# A three-helix minibinder against a DUF2017 family protein

The surface this binder covered was a set of helices framing a loop, with greasy leucine, methionine and proline side chains among many charged ones. It belongs to a DUF2017 family protein from an Acidimicrobiales bacterium. All structures and binding outcomes here came from prediction, not measurement.

Target sequence: MFGRRVRRHRSGNYTLRIDDQERLLLEHLIPQLRELLMATGPSGAVPEAARRLFPVAYVDEENLEAEYQSLMRDDLLRRRLEQLELLEETLTRDQVSEEELDAWIGAVNDLRLVLGTRLDVSEEDPPALDPTDPDSAPYAVYLYLGDLLGELVAARMD

Starting binder, 63 residues: MSEERIKIFREILSRFKNPNPLIGLLVEKAEKKLDKGDPSVQDAITLILQLAQFNEYDRKRKQ

This is the structural model for those sequences.
């Protein structure tokens, strides 16, 4: 099913076939991520929901990890906010540049990681959608974001 | 970009010897960005680590 929502164009731009409901969903999620990122402190105070946005680079190497985070944290936070703003600015477009697509990838992945953290989900035990369970809607959004991310990355790699 | 960051990023990328096809392609793109000194390589490194580590976070929490 690759290429359903996102395809590489001969011009080097990318065509987005994302309907109005999908765009409205993303529009509603963007301010929540922005607020979470703005709450992240420069000295390493990271809200629980954002912990996966700042991945560990050195497992079981406390001194190397502290040095890595000291070097990277502020730049990473700034880049996340920049990409989120670019996603917001391009949300209604049918075509985006390579740089704009990279911002979609980063921001959609951030949204997915935050929601996945809040829902306590994993790739090894993905949620099953049960239409009789009234609480299935947040899991459906999580799965949607994963599908969109996969299509964005696949198109970027063509 | 500092020489220190370049060494760190090359070391991180070198860890992915037999990645799945998606991560493998992301590593190739990240290496090209690193060769150019493109600061957006940091975004690529972060994405690669996030994708590789997602299941590890879950495994630790369920132990």
């Amino acid at each position: 099913m690759f290429g359903r929502r996102v395809r590489r164009h001969r011009s080097g731009n990318y065509t987005l076939r994302i309907d109005d409901q999908e765009r409205l969903l993303l529009e509603h999620l963007i301010p929540q991520l922005r607020e979470l990122l703005m709450a992240t402190g420069p000295s390493g105070a990271v809200p629980e929901a954002a912990r996966r946005l700042f991945p560990v680079a050195y497992v079981d190497e406390e001194n190397l990890e502290a040095e890595y985070q000291s070097l990277m944290r502020d730049d990473l936070l700034r880049r996340r906010l920049e990409q989120l703003e670019l996603l917001e600015e391009t949300l209604t477009r049918d075509q985006v540049s390579e740089e704009e697509l990279d911002a979609w990838i980063g921001a959609v992945n951030d949204l997915r990681l935050v929601l996945g953290t809040r829902l306590d989900v994993s790739e090894e035990d993905p949620p099953a959608l049960d239409p009789t369970d009234p609480d299935s809607a947040p899991y459906a959004v999580y799965l949607y974001l994963g599908d969109l991310l996969g299509e964005l990355v696949a198109a970027r790699m063509d | 970009m500092s020489e220190e960051r370049i060494k760190i990023f090359r070391e991180i990328l070198s860890r992915f010897k037999n990645p799945n096809p998606l991560i493998g392609l992301l590593v190739e793109k990240a290496e090209k960005k690193l060769d150019k000194g493109d600061p957006s390589v940091q975004d690529a490194i972060t994405l690669i680590l996030q994708l590789a580590q997602f299941n590890e976070y879950d495994r630790k929490r369920k132990q």

The binder's helix 1 lay along the target's Y68 and M72, and helix 2 touched the target's V153 and M157. Helix 3 ran past the target's P55 loop and L113 toward an acidic stretch around D120. Each variant swapped binder residues in the current lead, the best design up to that point, and was compared with it.

## Helix 3 and the tip of helix 1

One would expect the Q50M+N55R variant to bind more weakly than the starting design. Binder Q50 had packed against the target's P55 and L113 while hydrogen bonding to N109 and the L53 backbone; binder N55 only grazed the target. The variant had no reliable pose. Methionine cannot make glutamine's bonds, a plausible cost, though the swaps were not separated.

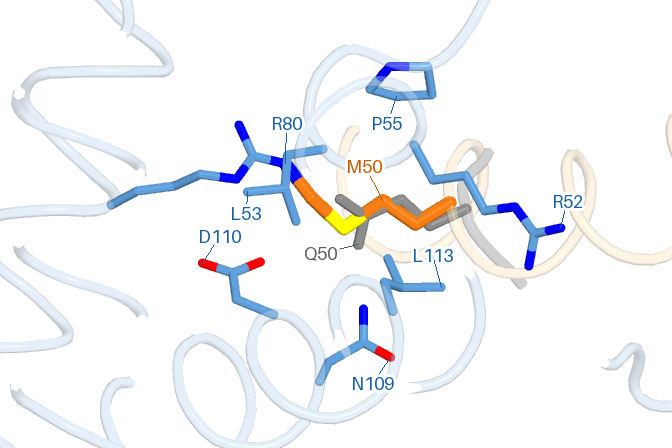
Q50M near the target's L53, P55, N109 and L113, with the old side chain gray, the new one orange and target residues blue. The close-ups each come from a single predicted structure, whose polar contacts are dashed; the description keeps to bonds found in a majority of the models.

For E4S, computed binding was about unchanged, and the starting design stayed the lead. Binder E4 had sat near the target's E67, acid beside acid, while serine made no lasting contact. That repulsion apparently mattered little.

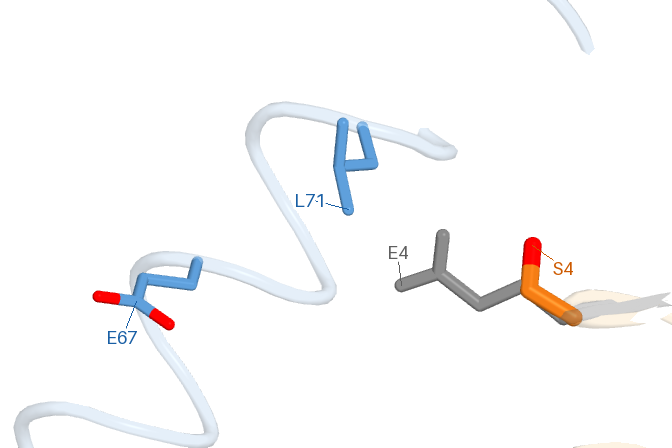
E4S beside the target's E67 and L71.

With D58M, the modelled complex seemed far more tightly bound, and this variant became the current lead. Binder D58 had rested on the target's S122, close to the like-charged E124. Methionine only brushed the target's G116, V121 and Y142, but binder F54 now packed on G116 and binder R61 bonded to the G116 and L119 backbone. Removing the charge probably let this end of the helix settle.

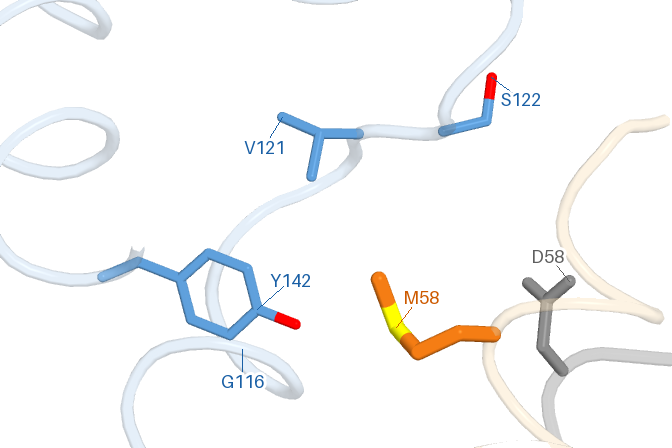
D58M among the target's G116, V121, S122 and Y142.

The R61V variant was predicted to associate far less readily than the current lead. Binder R61 had hydrogen bonded to the target's backbone at G116, T117 and L119, whereas valine merely skimmed E124. A new salt bridge from binder K33 to the target's D102 did not compensate. Arginine's reach and hydrogen-bond donors likely secured this end.

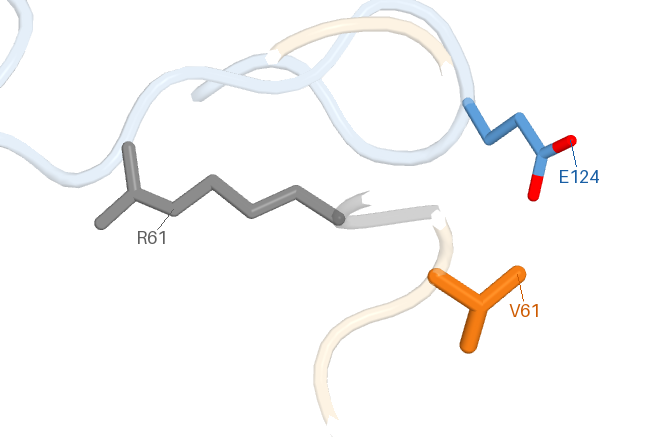
R61V near the target's E124.

## Helix 2 and the middle of helix 3

One would expect K29Q+L49A to bind far more weakly. Binder K29 had leaned on the target's M157, near the like-charged R156, and binder L49 had covered the target's P55. No dependable pose emerged. Alanine would leave the proline less covered, though either swap could be responsible.

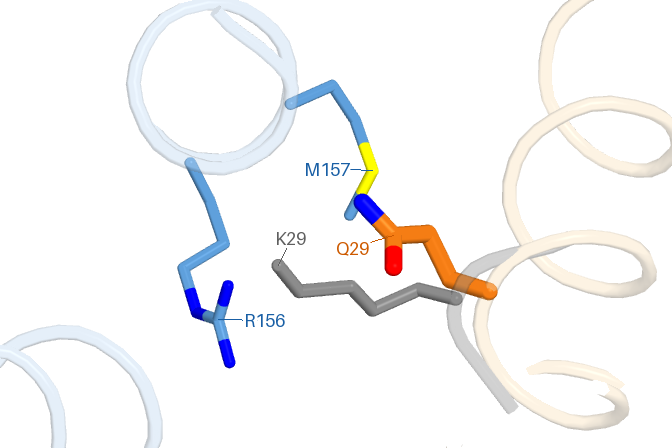
K29Q beside the target's R156 and M157.

For Q42R+L47I+Q50D+Y57A, the calculation gave much weaker binding and no clear placement. The original residues had touched the target's M72, N109, P55 loop and R52, respectively. Aspartate is shorter than glutamine and lacks its amide donor, so it may have broken the bonds at binder position 50, among other possible losses.

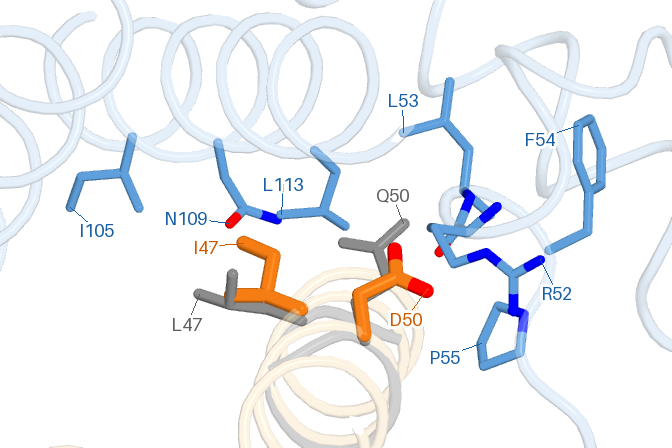
Q50D and L47I near the target's L53, P55, N109 and L113.

With L26E, the modelled complex seemed more loosely bound. Binder L26 had packed on the target's V153; glutamate instead formed a salt bridge with the target's R156. The pose shifted, with binder L22 sliding from V153 onto R156 and M157, and binder L25 and K29 leaving M157. An exposed charge pair was apparently a poor trade for the earlier packing.

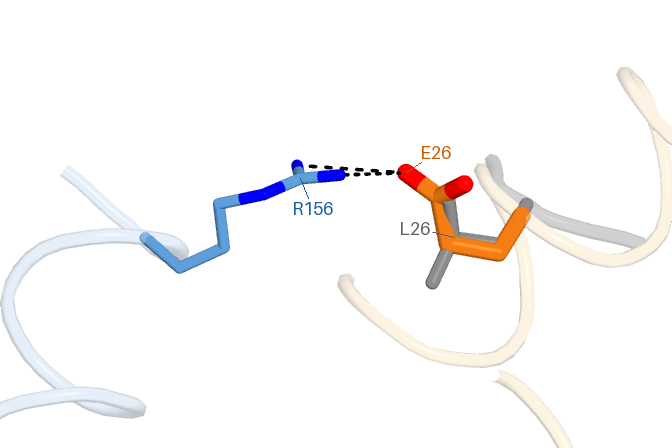
L26E with the target's R156.

F54L was predicted to associate far less readily. Binder F54 had nestled among the target's R52, R112, L113, G116 and Y142, and with leucine the binder could not be placed with confidence. Being hydrophobic was seemingly not enough here: leucine has neither the ring's broad face nor a polar group to engage the arginines.

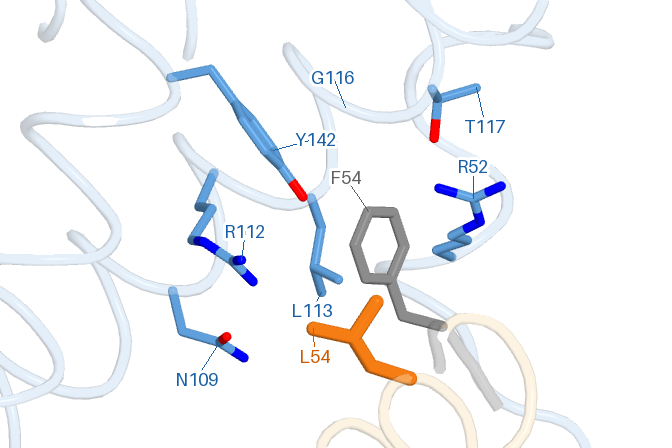
F54L among the target's R52, R112, L113, G116 and Y142.

## The P55 loop and its flanks

One would expect E4S+R5Y+E11D+Q53E to bind far more weakly, and its pose was uncertain. E4S alone had been neutral, and binder E11 hardly reached the target's Y58. The likelier costs were binder R5, which had bonded to the target's D75 and L71 backbone, and binder Q53, which had bonded to the V56 backbone. Tyrosine cannot form a salt bridge, and glutamate lacks an amide donor.

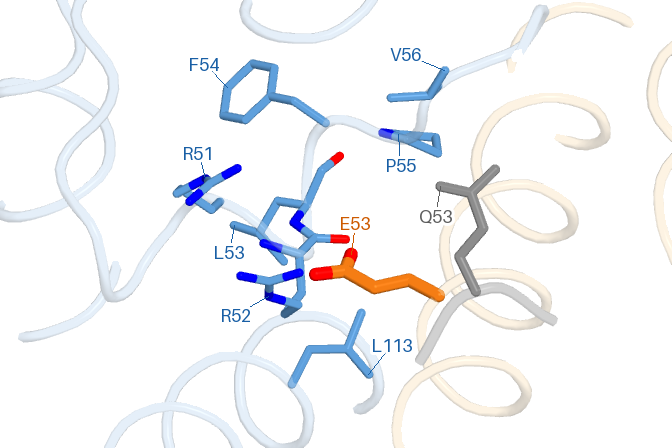
Q53E beside the target's P55 and V56.

Computed binding for K29T+L49V+Q53A+M58Q was much weaker, without a trustworthy pose. Binder L49 and Q53 had both lain on the target's P55, so shrinking them may have loosened the hold on the loop. The variant also altered contacts at the target's M157 and near V121, leaving the cause open.

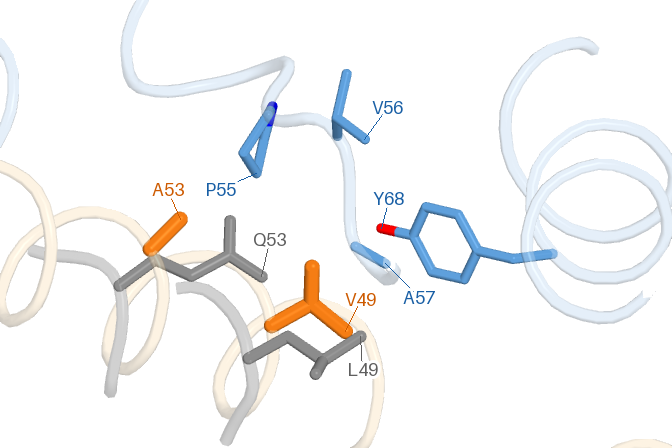
L49V and Q53A by the target's P55, V56 and A57.

With L47G, the modelled complex seemed far looser, and its arrangement was unresolved. Binder L47 had packed on the target's N109. That modest contact hardly explains so large a drop; glycine's flexibility may also have destabilized the middle of helix 3.

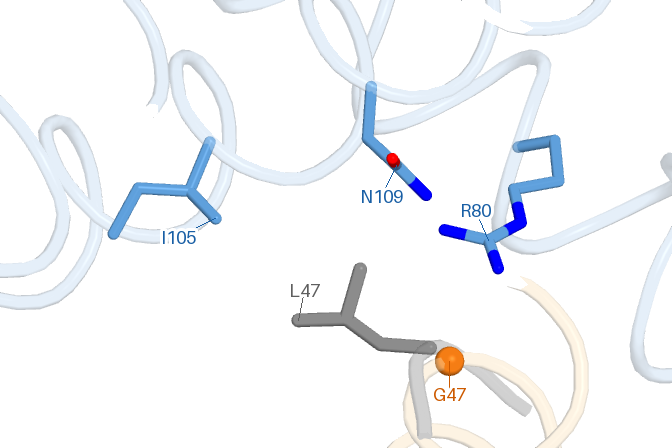
L47G near the target's R80, I105 and N109.

E4G+F9V+Q42H+R61G was predicted to associate far less readily. Binder position 4 again lost its contact, valine at 9 no longer reached the target's M72, and histidine at 42 still did. Glycine at 61 gave up the arginine's backbone bonds, echoing R61V. New bonds from binder Y57 to the target's D120 and from the binder's M58 backbone to the target's E123 did not make up the difference.

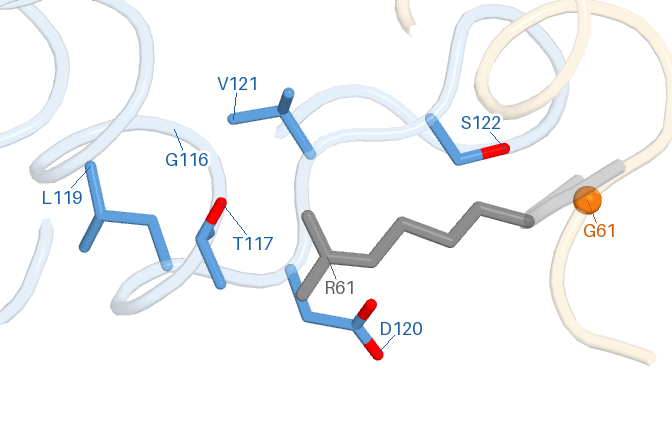
R61G by the target's G116, T117, L119 and S122.

One would expect E11D+L22E+Q53Y+F54L to bind far more weakly. No convincing pose was found. Binder E11 had been peripheral, but the variant put a charge where binder L22 met the target's V153 and replaced the glutamine bonded to V56. Since F54L alone had caused a large drop, this said little about the other swaps.

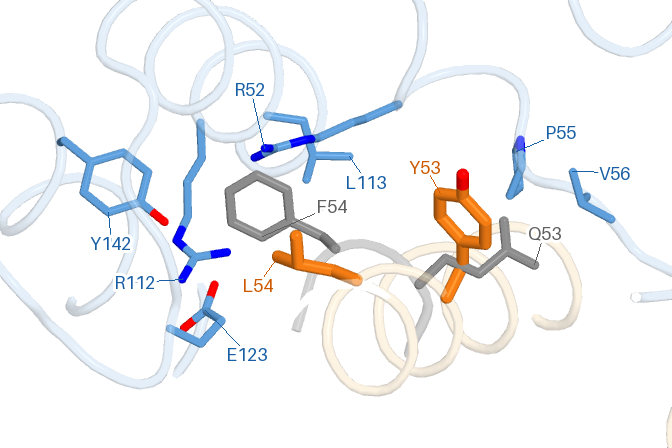
F54L and Q53Y near the target's P55, V56, R112 and Y142.

## Around the target's M72, R112 and M157

For Q42I+F54E, the calculation gave tighter binding, and the variant became the current lead, keeping D58M. Binder Q42 had touched the target's M72; isoleucine reached L76 and R79 too, suiting that largely greasy patch. Glutamate at 54 traded the ring's packing for a salt bridge with the target's R112, which leucine could not offer. Elsewhere, binder R5 and I8 gained M72 and binder L26 moved to M157, while contacts with V153 and between binder L47 and N109 lapsed. Neither swap was tested alone, so the credit belongs to the pair.

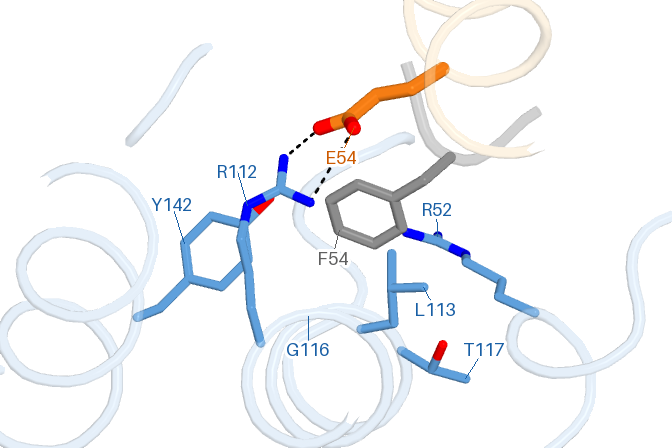
F54E among the target's R52, R112, L113 and Y142.

With R5Q+L26V+K29Q+Q53P, the modelled complex seemed far more loosely bound. Glutamine at 5 lost the bonds to the target's D75 and L71, and valine at 26 left M157 to graze V153, while glutamine at 29 stayed on M157. Proline at 53 dropped the bond to the target's V56 and may have distorted the helix. The salt bridge from binder E54 to the target's R112 also disappeared.

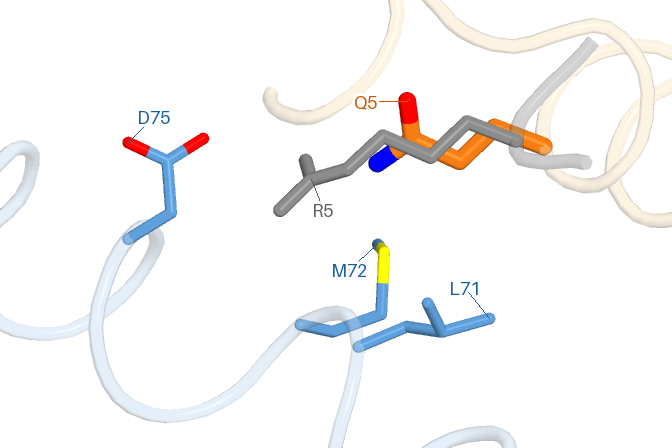
R5Q beside the target's L71, M72 and D75.

R5F+R15W+T46L+Q53W was predicted to associate far less readily, with no well-defined pose. Binder R5, R15 and Q53 had bonded to the target's backbone at L71, A57 and V56, and binder T46 had fitted against P55 and L76. Bulky hydrophobic replacements may have both removed bonds and crowded the loop.

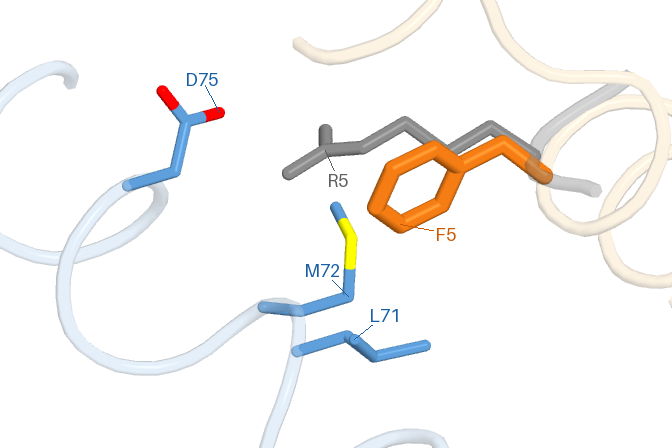
R5F beside the target's L71, M72 and D75.

One would expect L25T+I45F+T46S+Q50F to bind far more weakly; the binder's position was again unclear. Binder L25 had packed on the target's M157, I45 had brushed Y68, and T46 had met P55 and L76. Phenylalanine at 50 could not keep the bonds to the target's N109 and the R52 and L53 backbone, making it a suspect, though an unproven one.

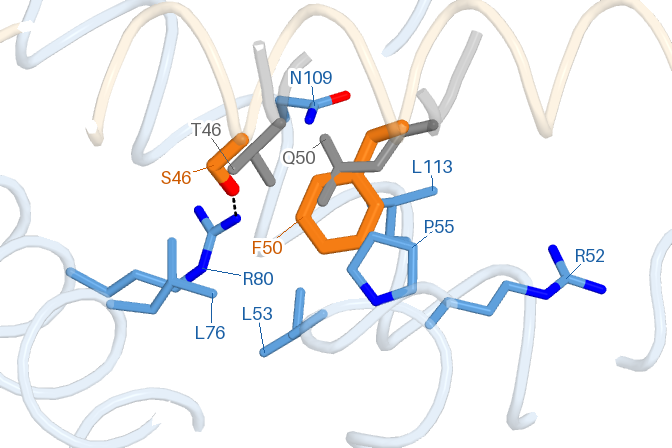
Q50F and T46S near the target's L53, P55, L76 and N109.

Computed binding for K7R+L25Q+K29W+K62F was tighter, making it the current lead. Binder position 7 stayed clear of the target, and glutamine at 25 kept the contact with M157. Tryptophan at 29 removed a positive charge beside the target's R156 and spread across D102, R156 and M157. Phenylalanine at 62 found the target's P126, where lysine had made no lasting contact. Binder I12 and R15 gained the target's Y58, and R15 paired with E61, although its bond to A57 and binder D43's salt bridge to R80 were lost. The aromatic contacts plausibly helped, but no swap was isolated.

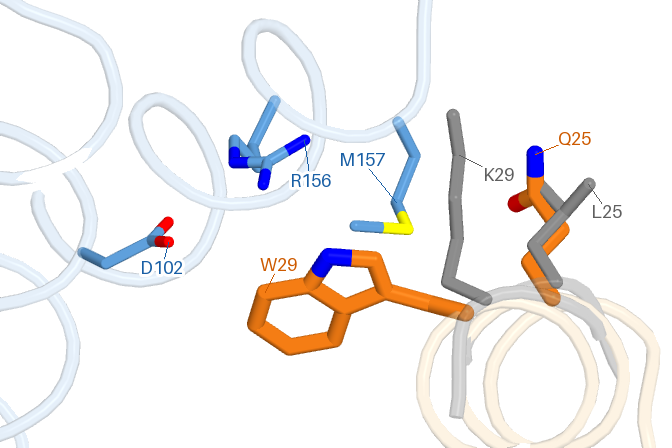
K29W and L25Q by the target's D102, R156 and M157.

## What this target wants

That last variant was the best overall, carrying K7R+L25Q+K29W+Q42I+F54E+D58M+K62F. Its interface was confidently modelled, and it was predicted to bind far more tightly than the starting design.

Final binder: MSEERIRIFREILSRFKNPNPLIGQLVEWAEKKLDKGDPSVIDAITLILQLAQENEYMRKRFQ

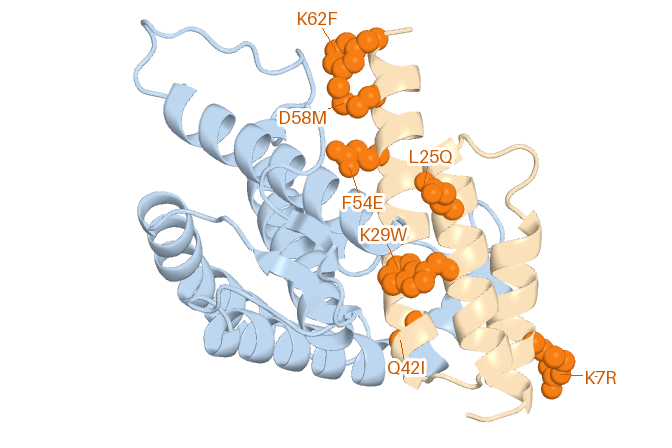
The whole final complex, with the target pale blue, the binder pale orange and side chains that differ from the start as orange spheres.

The predictions favored a helix 3 that combined packing with well-placed polar groups. Single swaps supported leucine over glycine at binder position 47, uncharged methionine over aspartate at 58, and a long arginine at 61 to reach the target around D120. Position 54 accepted phenylalanine or, alongside isoleucine at 42, a glutamate paired with the target's R112.

Evidence from combined swaps was less direct. It favored keeping binder Q50 and Q53 for their bonds to the target's backbone, T46 and L49 against the target's P55, and R5 opposite the target's D75. On helix 2, the models favored hydrophobic L26 and a broad tryptophan at 29 over the target's M157, accompanied in the best design by phenylalanine at 62 on the target's P126.

The predictions argued against glycine at binder position 47, leucine at 54, short side chains at 61, and an acid at 26 or 58. Position 26 showed why a salt bridge needs checking in context: it can form while the packing around it is lost.